Mutating a minibinder against an FAD-binding oxidoreductase

The target is an FAD-binding oxidoreductase from Pseudomonadota.

Target sequence: MMMRILLAIGLAGFFVPSNANSLQKLAPFSTDGCSLFPNGTPEKPNLWLHCCKAHDLDYWQGGTRAQRLLSDLKLQQCVADTGQAEIAILMFNGVRVGGSPALPTPFRWGYGWPFSKKYGELTAIERYQIKQLFPAKYLVQ

Starting binder sequence: MSEDLEELFEEVYEVFKDMSTEEAREFLRAFLKSYAKDDPEIIDKIIEAAENGDEEEVIKLIKKIFKKNGYPEYGISALILIVDVARKLRREKQ

Modelled complex:
Amino acid sequence: MMMRILLAIGLAGFFVPSNANSLQKLAPFSTDGCSLFPNGTPEKPNLWLHCCKAHDLDYWQGGTRAQRLLSDLKLQQCVADTGQAEIAILMFNGVRVGGSPALPTPFRWGYGWPFSKKYGELTAIERYQIKQLFPAKYLVQ
Amino acid sequence: MSEDLEELFEEVYEVFKDMSTEEAREFLRAFLKSYAKDDPEIIDKIIEAAENGDEEEVIKLIKKIFKKNGYPEYGISALILIVDVARKLRREKQ
Repeated sequence: MMMRILLAIGLAGFFVPSNANSLQKLAPFSTDGCSLFPNGTPEKPNLWLHCCKAHDLDYWQGGTRAQRLLSDLKLQQCVADTGQAEIAILMFNGVRVGGSPALPTPFRWGYGWPFSKKYGELTAIERYQIKQLFPAKYLVQ
Repeated sequence: MSEDLEELFEEVYEVFKDMSTEEAREFLRAFLKSYAKDDPEIIDKIIEAAENGDEEEVIKLIKKIFKKNGYPEYGISALILIVDVARKLRREKQ
């Protein structure tokens, strides 16, 4: 009897801090390209669409504040690599302000999760859900 | 101020601090367009109220946008903060 009680207490202590995170359900990945911004020039209407899709994949997953900054910098570099350095700066500034998880938008950092999701290291349970729902075409390419 | 609003302030300040008054105004106009859909009159009213320091009018108009478009109420404080940071930096530069 005493060994069962001690084991139960020890196990319960390990699970209490993560209950809120373990209840959140990841939505399937979706993207509409560059949210509230063109996907390219009039001549090449999808010129930097691939940059936005890669960025959306990071934003869908969420994570730490530092990880958001790194994703936004990757977006800037990706768009600049198309020869569009000025547009890259505009897009970077746009996502720095508009991509905050404090804003209830479909393109916020961590948009795959409920709005209550904050900045933070992804938990093992969250990483498992990401792995299960990760879009197959991004795994091969 | 809550932790996520403090984080938002830091992120937003870094963007606006290097903008000219005209750049900040145009950025804010484009940003508010994402919330007001196709209602340019309310966007112009928000910008005018912010430039006049009419904080109560800014709050009122942002709440009106959220109510009209059915946006979740928990984002109102974040949007008000963004408008206030852009306003405060313009006043300090003038």

All structures and binding effects here are computed, not measured, and may be mistaken.

1. Should I prioritize E7→R, L8→R and Y35→T, given that binder E7 rests against target R65 and Y119, L8 grazes S100, and Y35 meets T105? No, predicted binding falls sharply, so the starting binder remains the working design. The variant cannot be placed reliably on the target. Two new arginines near target R65 may cause charge repulsion.

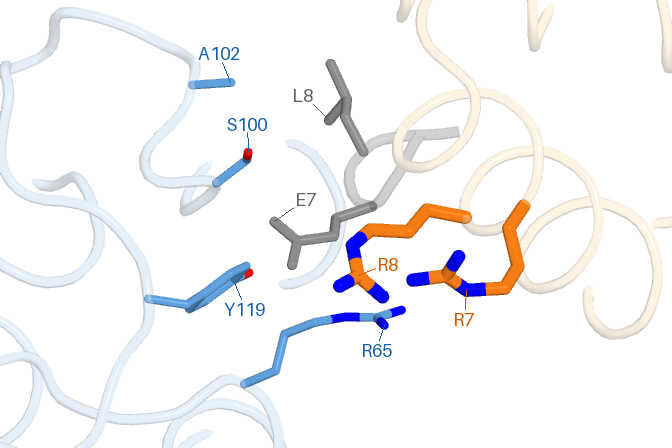
L8→R and E7→R, laid onto the earlier pose near target R65, S100 and Y119, with old side chains gray, new ones orange and target residues blue. Dashes in these pictures mark polar contacts in a single prediction; the text counts only contacts that most of the models share.

2. What is expected of E11→D and Y74→E, where E11 pairs with target R65 and R68 and hydrogen-bonds to Y119, and Y74 touches target F115? Binding likely improves, and both mutations enter the working design. D11 gives up Y119 but forms salt bridges with target R65, R68 and R96. E74 keeps the F115 contact, while binder D4 loses its bridge to target K118. The shorter acid may fit the arginine cluster better, though either mutation could be responsible.

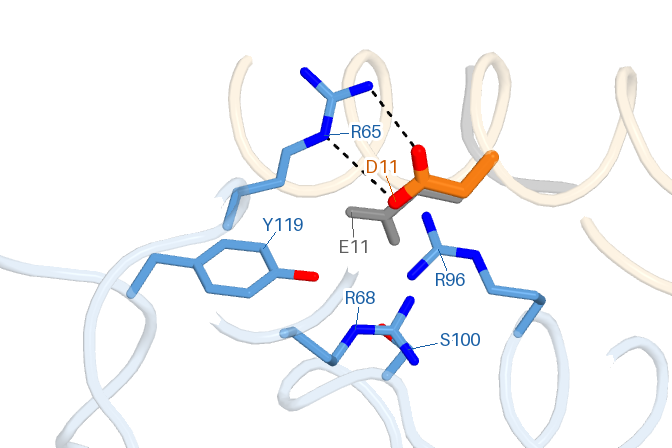
E11→D among target R65, R68, R96 and Y119.

3. Which way does binding move with D11→M and F66→Y, replacing that triple salt bridge and a ring against target P104? Steeply downward, in the prediction. Y66 still meets P104, but M11 only leans on target R96, and binder E10 loses its bridge to target R65 as E7 gains one. Removing the central negative charge is the likely cost.

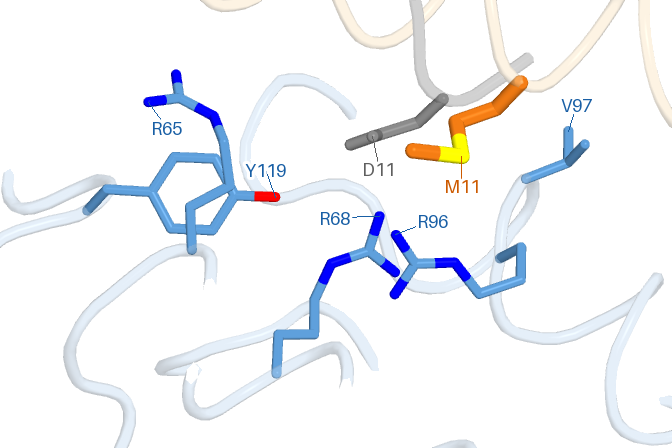
D11→M beside target R65, R68 and R96.

4. How does the design fare with E7→D and L8→S, where E7 touches target R65 and Y119 and L8 brushes S100 and A102? It is predicted to fare much worse. D7 forms a salt bridge with R65 but leaves Y119, and S8 hydrogen-bonds to S100. These polar links may not repay the lost packing, perhaps including leucine's within the binder.

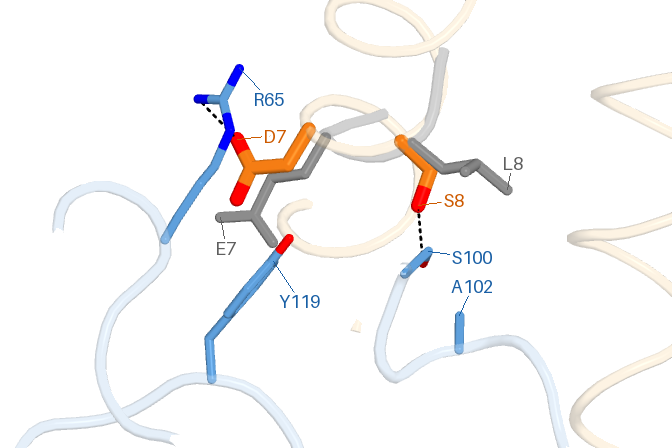
E7→D and L8→S near target R65, S100, A102 and Y119.

5. Are Y35→T and G75→I worth prioritizing, when Y35 lies against target T105 and G75 skims A102, P104 and F115? No, modelled binding drops greatly. The binder shifts, putting T35 on target L36 and I75 on target T105 and P106, while binder F31 loses target G98 and L103. A bulky side chain replacing glycine may force the move.

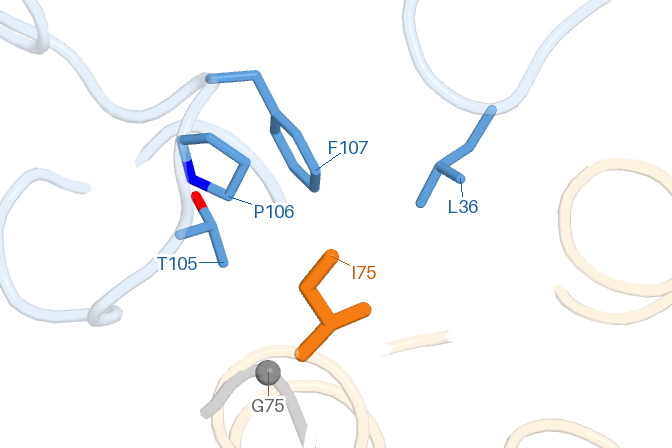
G75→I near target T105, P106 and F107, with the old binder laid onto the new pose.

6. What should I expect from L8→I, M19→A and E74→D, where L8 grazes target S100 and A102, M19 grazes N93, and E74 contacts F115? Binding is likely impaired. I8 and D74 keep similar contacts, A19 has no steady partner, and binder E7 loses target Y119. These small differences do not clearly explain the decline.

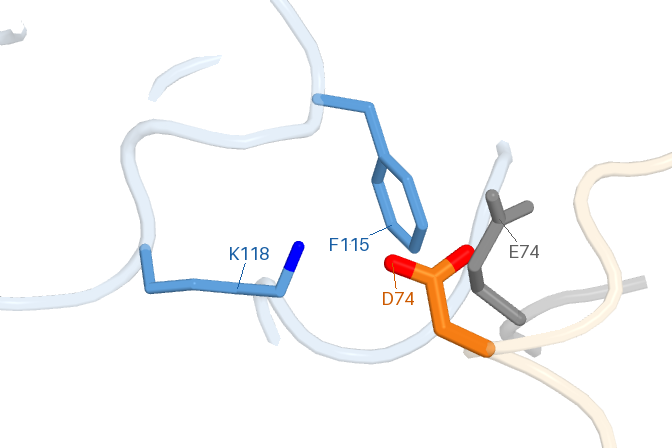
E74→D beside target F115 and K118.

7. Where does binding go with L8→S, F16→I and P72→L, given that L8 brushes target S100 and A102, F16 brushes V97, and P72 sits against P104 and F115? Far downward, by prediction. No dependable bound arrangement emerges. Since L8 and F16 hardly reach the target, the mutations may instead disturb the binder's own core or the loop holding P72.

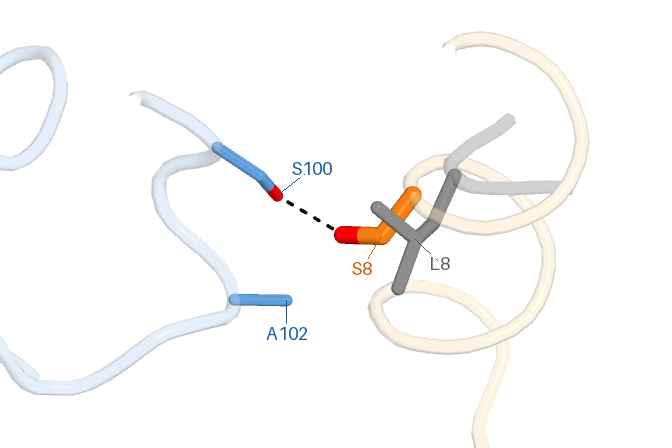
L8→S near target S100 and A102.

8. How do F27→I, F31→I and I82→V fare, where F27 covers target N93, G94 and V97, F31 covers V97, G98 and L103, and I82 meets V97 and L103? They fare better in the model and join the working design. I27 adds target L90, I31 gives up L103, V82 keeps both partners, and binder M19 settles against target N93. Smaller hydrophobic side chains may let the binder's second helix sit closer to the target helix, whose glycines leave a shallow surface.

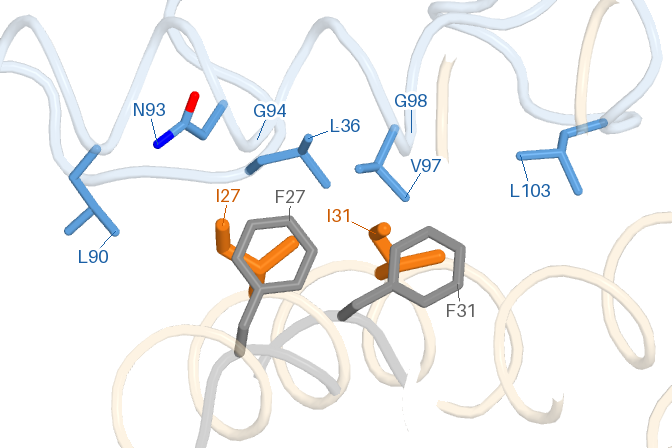
F27→I and F31→I facing target L90, N93, G94, V97, G98 and L103.

9. Should I prioritize E10→R, D11→Y and L79→R, when E10 pairs with target R65, D11 with all three arginines, and L79 touches target L103? No, expected binding falls a long way, and the model finds no convincing placement. Losing two acids at a positive patch and putting a charge against leucine could each contribute.

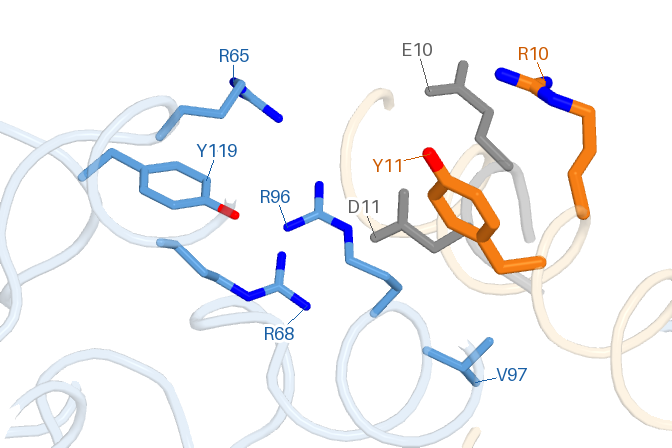
D11→Y and E10→R near target R65, R68 and R96.

10. What is the outlook for E7→Y, Y35→H and F66→W, where E7 meets target R65 and Y119, Y35 meets P104 and T105, and F66 meets P104? Binding is likely weaker than the working design's. Y7 and W66 keep the same partners, while H35 retains only T105 and binder Y71 picks up P104. The more polar histidine may suit this proline-containing loop poorly, but the contacts leave the cause open.

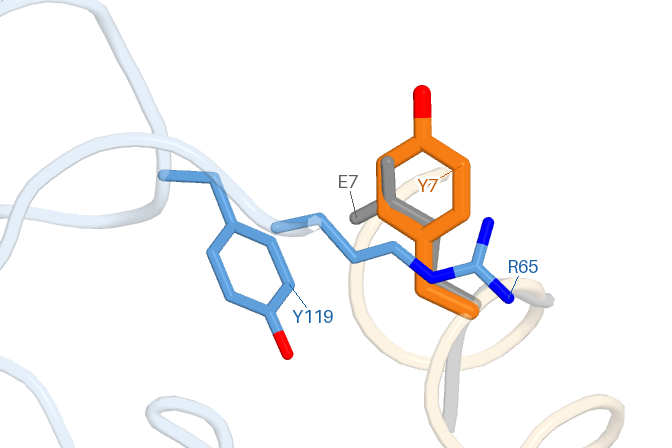
E7→Y beside target R65 and Y119.

11. Which direction does binding take with L8→I and I31→F, where L8 skims target V97, S100 and A102, and I31 rests on V97 and G98? Downward, as computed. I8 now presses on S100 and A102, and F31 regains target L103, but binder V12, I27 and L79 lose target V97, G94 and L103, respectively. The larger ring or the differently branched I8 may prop the surfaces apart.

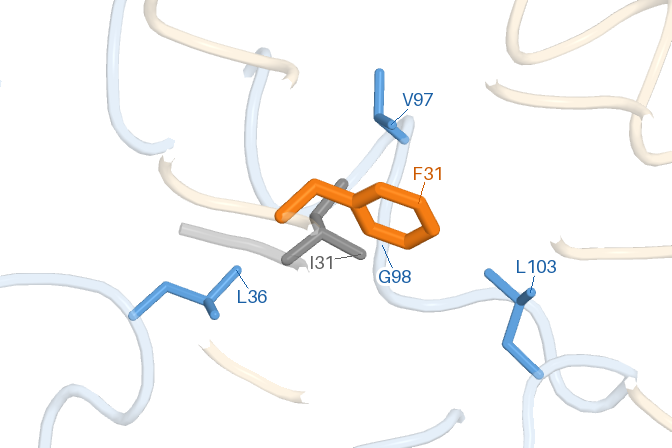
I31→F near target V97, G98 and L103.

12. How does the variant with Y71→L and G75→F compare, given that both old residues brush target P104 and G75 also brushes A102? It is predicted to fare worse. L71 remains marginal, and F75 reaches target A102, P104 and F115. However, binder P72 loses P104, and E74 loses both F115 and its salt bridge to target K118. The ring seems to crowd out its neighbours.

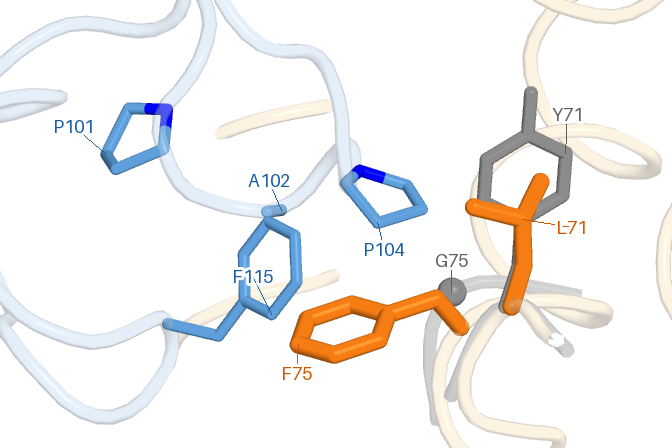
G75→F and Y71→L near target A102, P104 and F115.

13. Do E7→T, I27→H and I31→L deserve priority, where E7 touches target R65 and Y119, I27 spans L90, N93, G94 and V97, and I31 meets V97 and G98? Not particularly; predicted binding is about unchanged, and the working design stays. T7 keeps both partners, H27 touches N93 and hydrogen-bonds to the L90 backbone, and L31 turns to target L103. The new contacts may offset lost packing around V97.

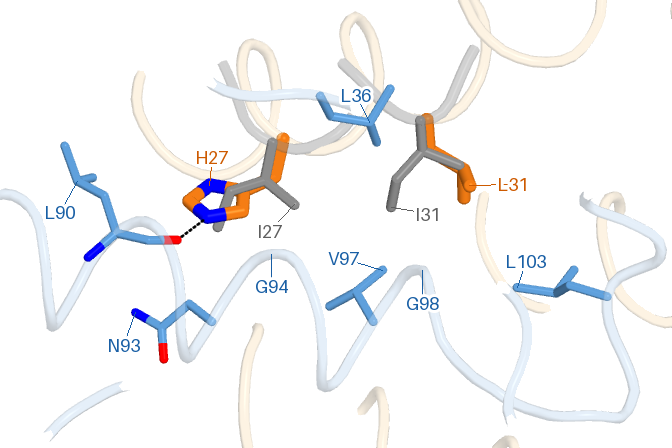
I27→H and I31→L facing target L90, N93, V97 and L103.

14. What is expected of E7→N, S34→A and Y35→L, where E7 contacts target R65 and Y119, S34 contacts F107, and Y35 contacts P104 and T105? Binding likely improves, and all three enter the working design. N7 hydrogen-bonds to R65 and leaves Y119, while A34 and L35 keep their partners and several nearby contacts rearrange. Nonpolar side chains may suit this target loop, though the hydrogen bond could also account for the gain.

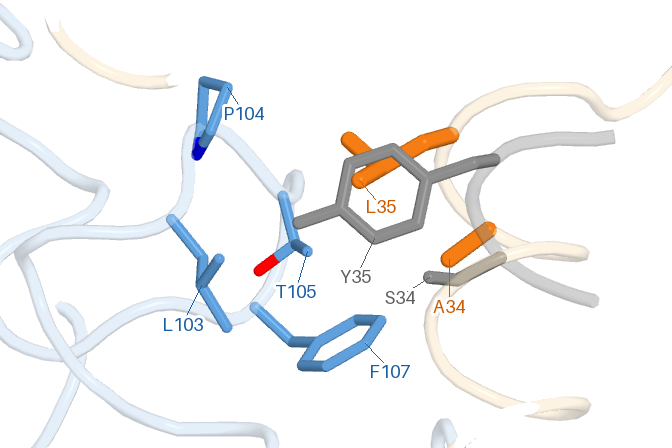
Y35→L and S34→A beside target P104, T105 and F107.

15. Which way does binding move with E23→R, I31→L and E74→D, where E23 grazes target L90, I31 covers V97, G98 and L103, and E74 touches F115 and pairs with K118? Hardly anywhere, by prediction, so none is kept. R23 rests on L90, L31 retains only L103, and D74 preserves both interactions. Gains and losses in packing may cancel.

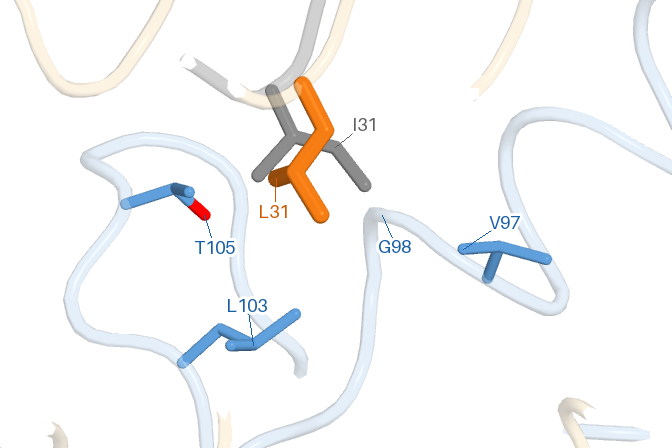
I31→L near target V97, G98 and L103.

16. How do N7→Q, A30→Y and Y71→L fare, where N7 hydrogen-bonds to target R65, A30 skims target L36, and Y71 lies on P104? About as well as the working design in the model, so they are not adopted. Q7 touches target R65 and Y119 without the hydrogen bond, Y30 reaches target L36 and F107, and L71 nearly leaves P104. The exchanges plausibly balance.

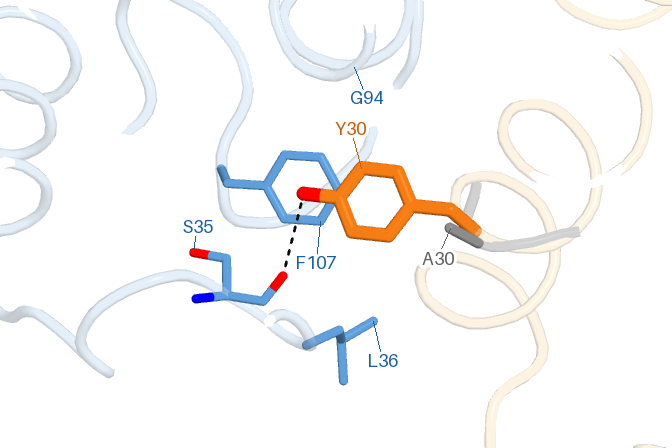
A30→Y beside target L36 and F107.

The best design comes from trial 14 and is predicted to bind far better than the start, with a confidently modelled interface. It carries E7→N, E11→D, F27→I, F31→I, S34→A, Y35→L, Y74→E and I82→V.

Final binder sequence: MSEDLENLFEDVYEVFKDMSTEEAREILRAILKALAKDDPEIIDKIIEAAENGDEEEVIKLIKKIFKKNGYPEEGISALILVVDVARKLRREKQ

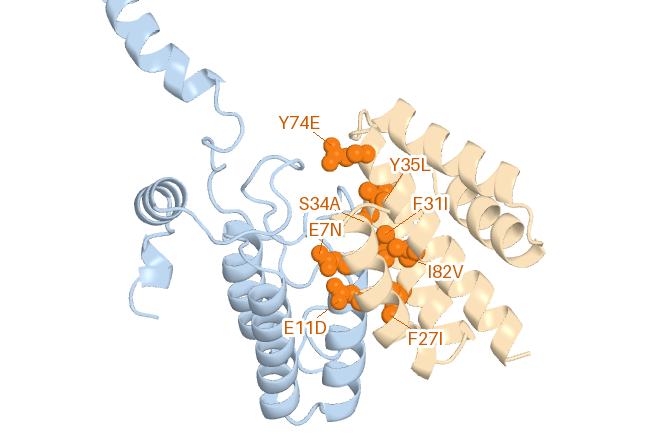
The final complex, with the target pale blue, the binder pale orange and the mutated side chains as orange spheres.

What does this target want from a binder? Mutations are always tested in groups here, so preferences at single positions are inferences. The predictions favor acids at binder positions 10 and 11, especially D11 facing target R65, R68 and R96, with a hydrogen-bonding asparagine at 7 and another acid at 74 near target K118. They also favor modest hydrophobic side chains: binder V12, V15, I27 and I31 around target V97, binder L79 and V82 on target L103, and binder A34 and L35 along the target loop from P104 to F107. They disfavor removing the charge at binder position 11, adding arginines near the target's own, replacing binder L8, and putting bulk at binder G75 or a ring back at 31.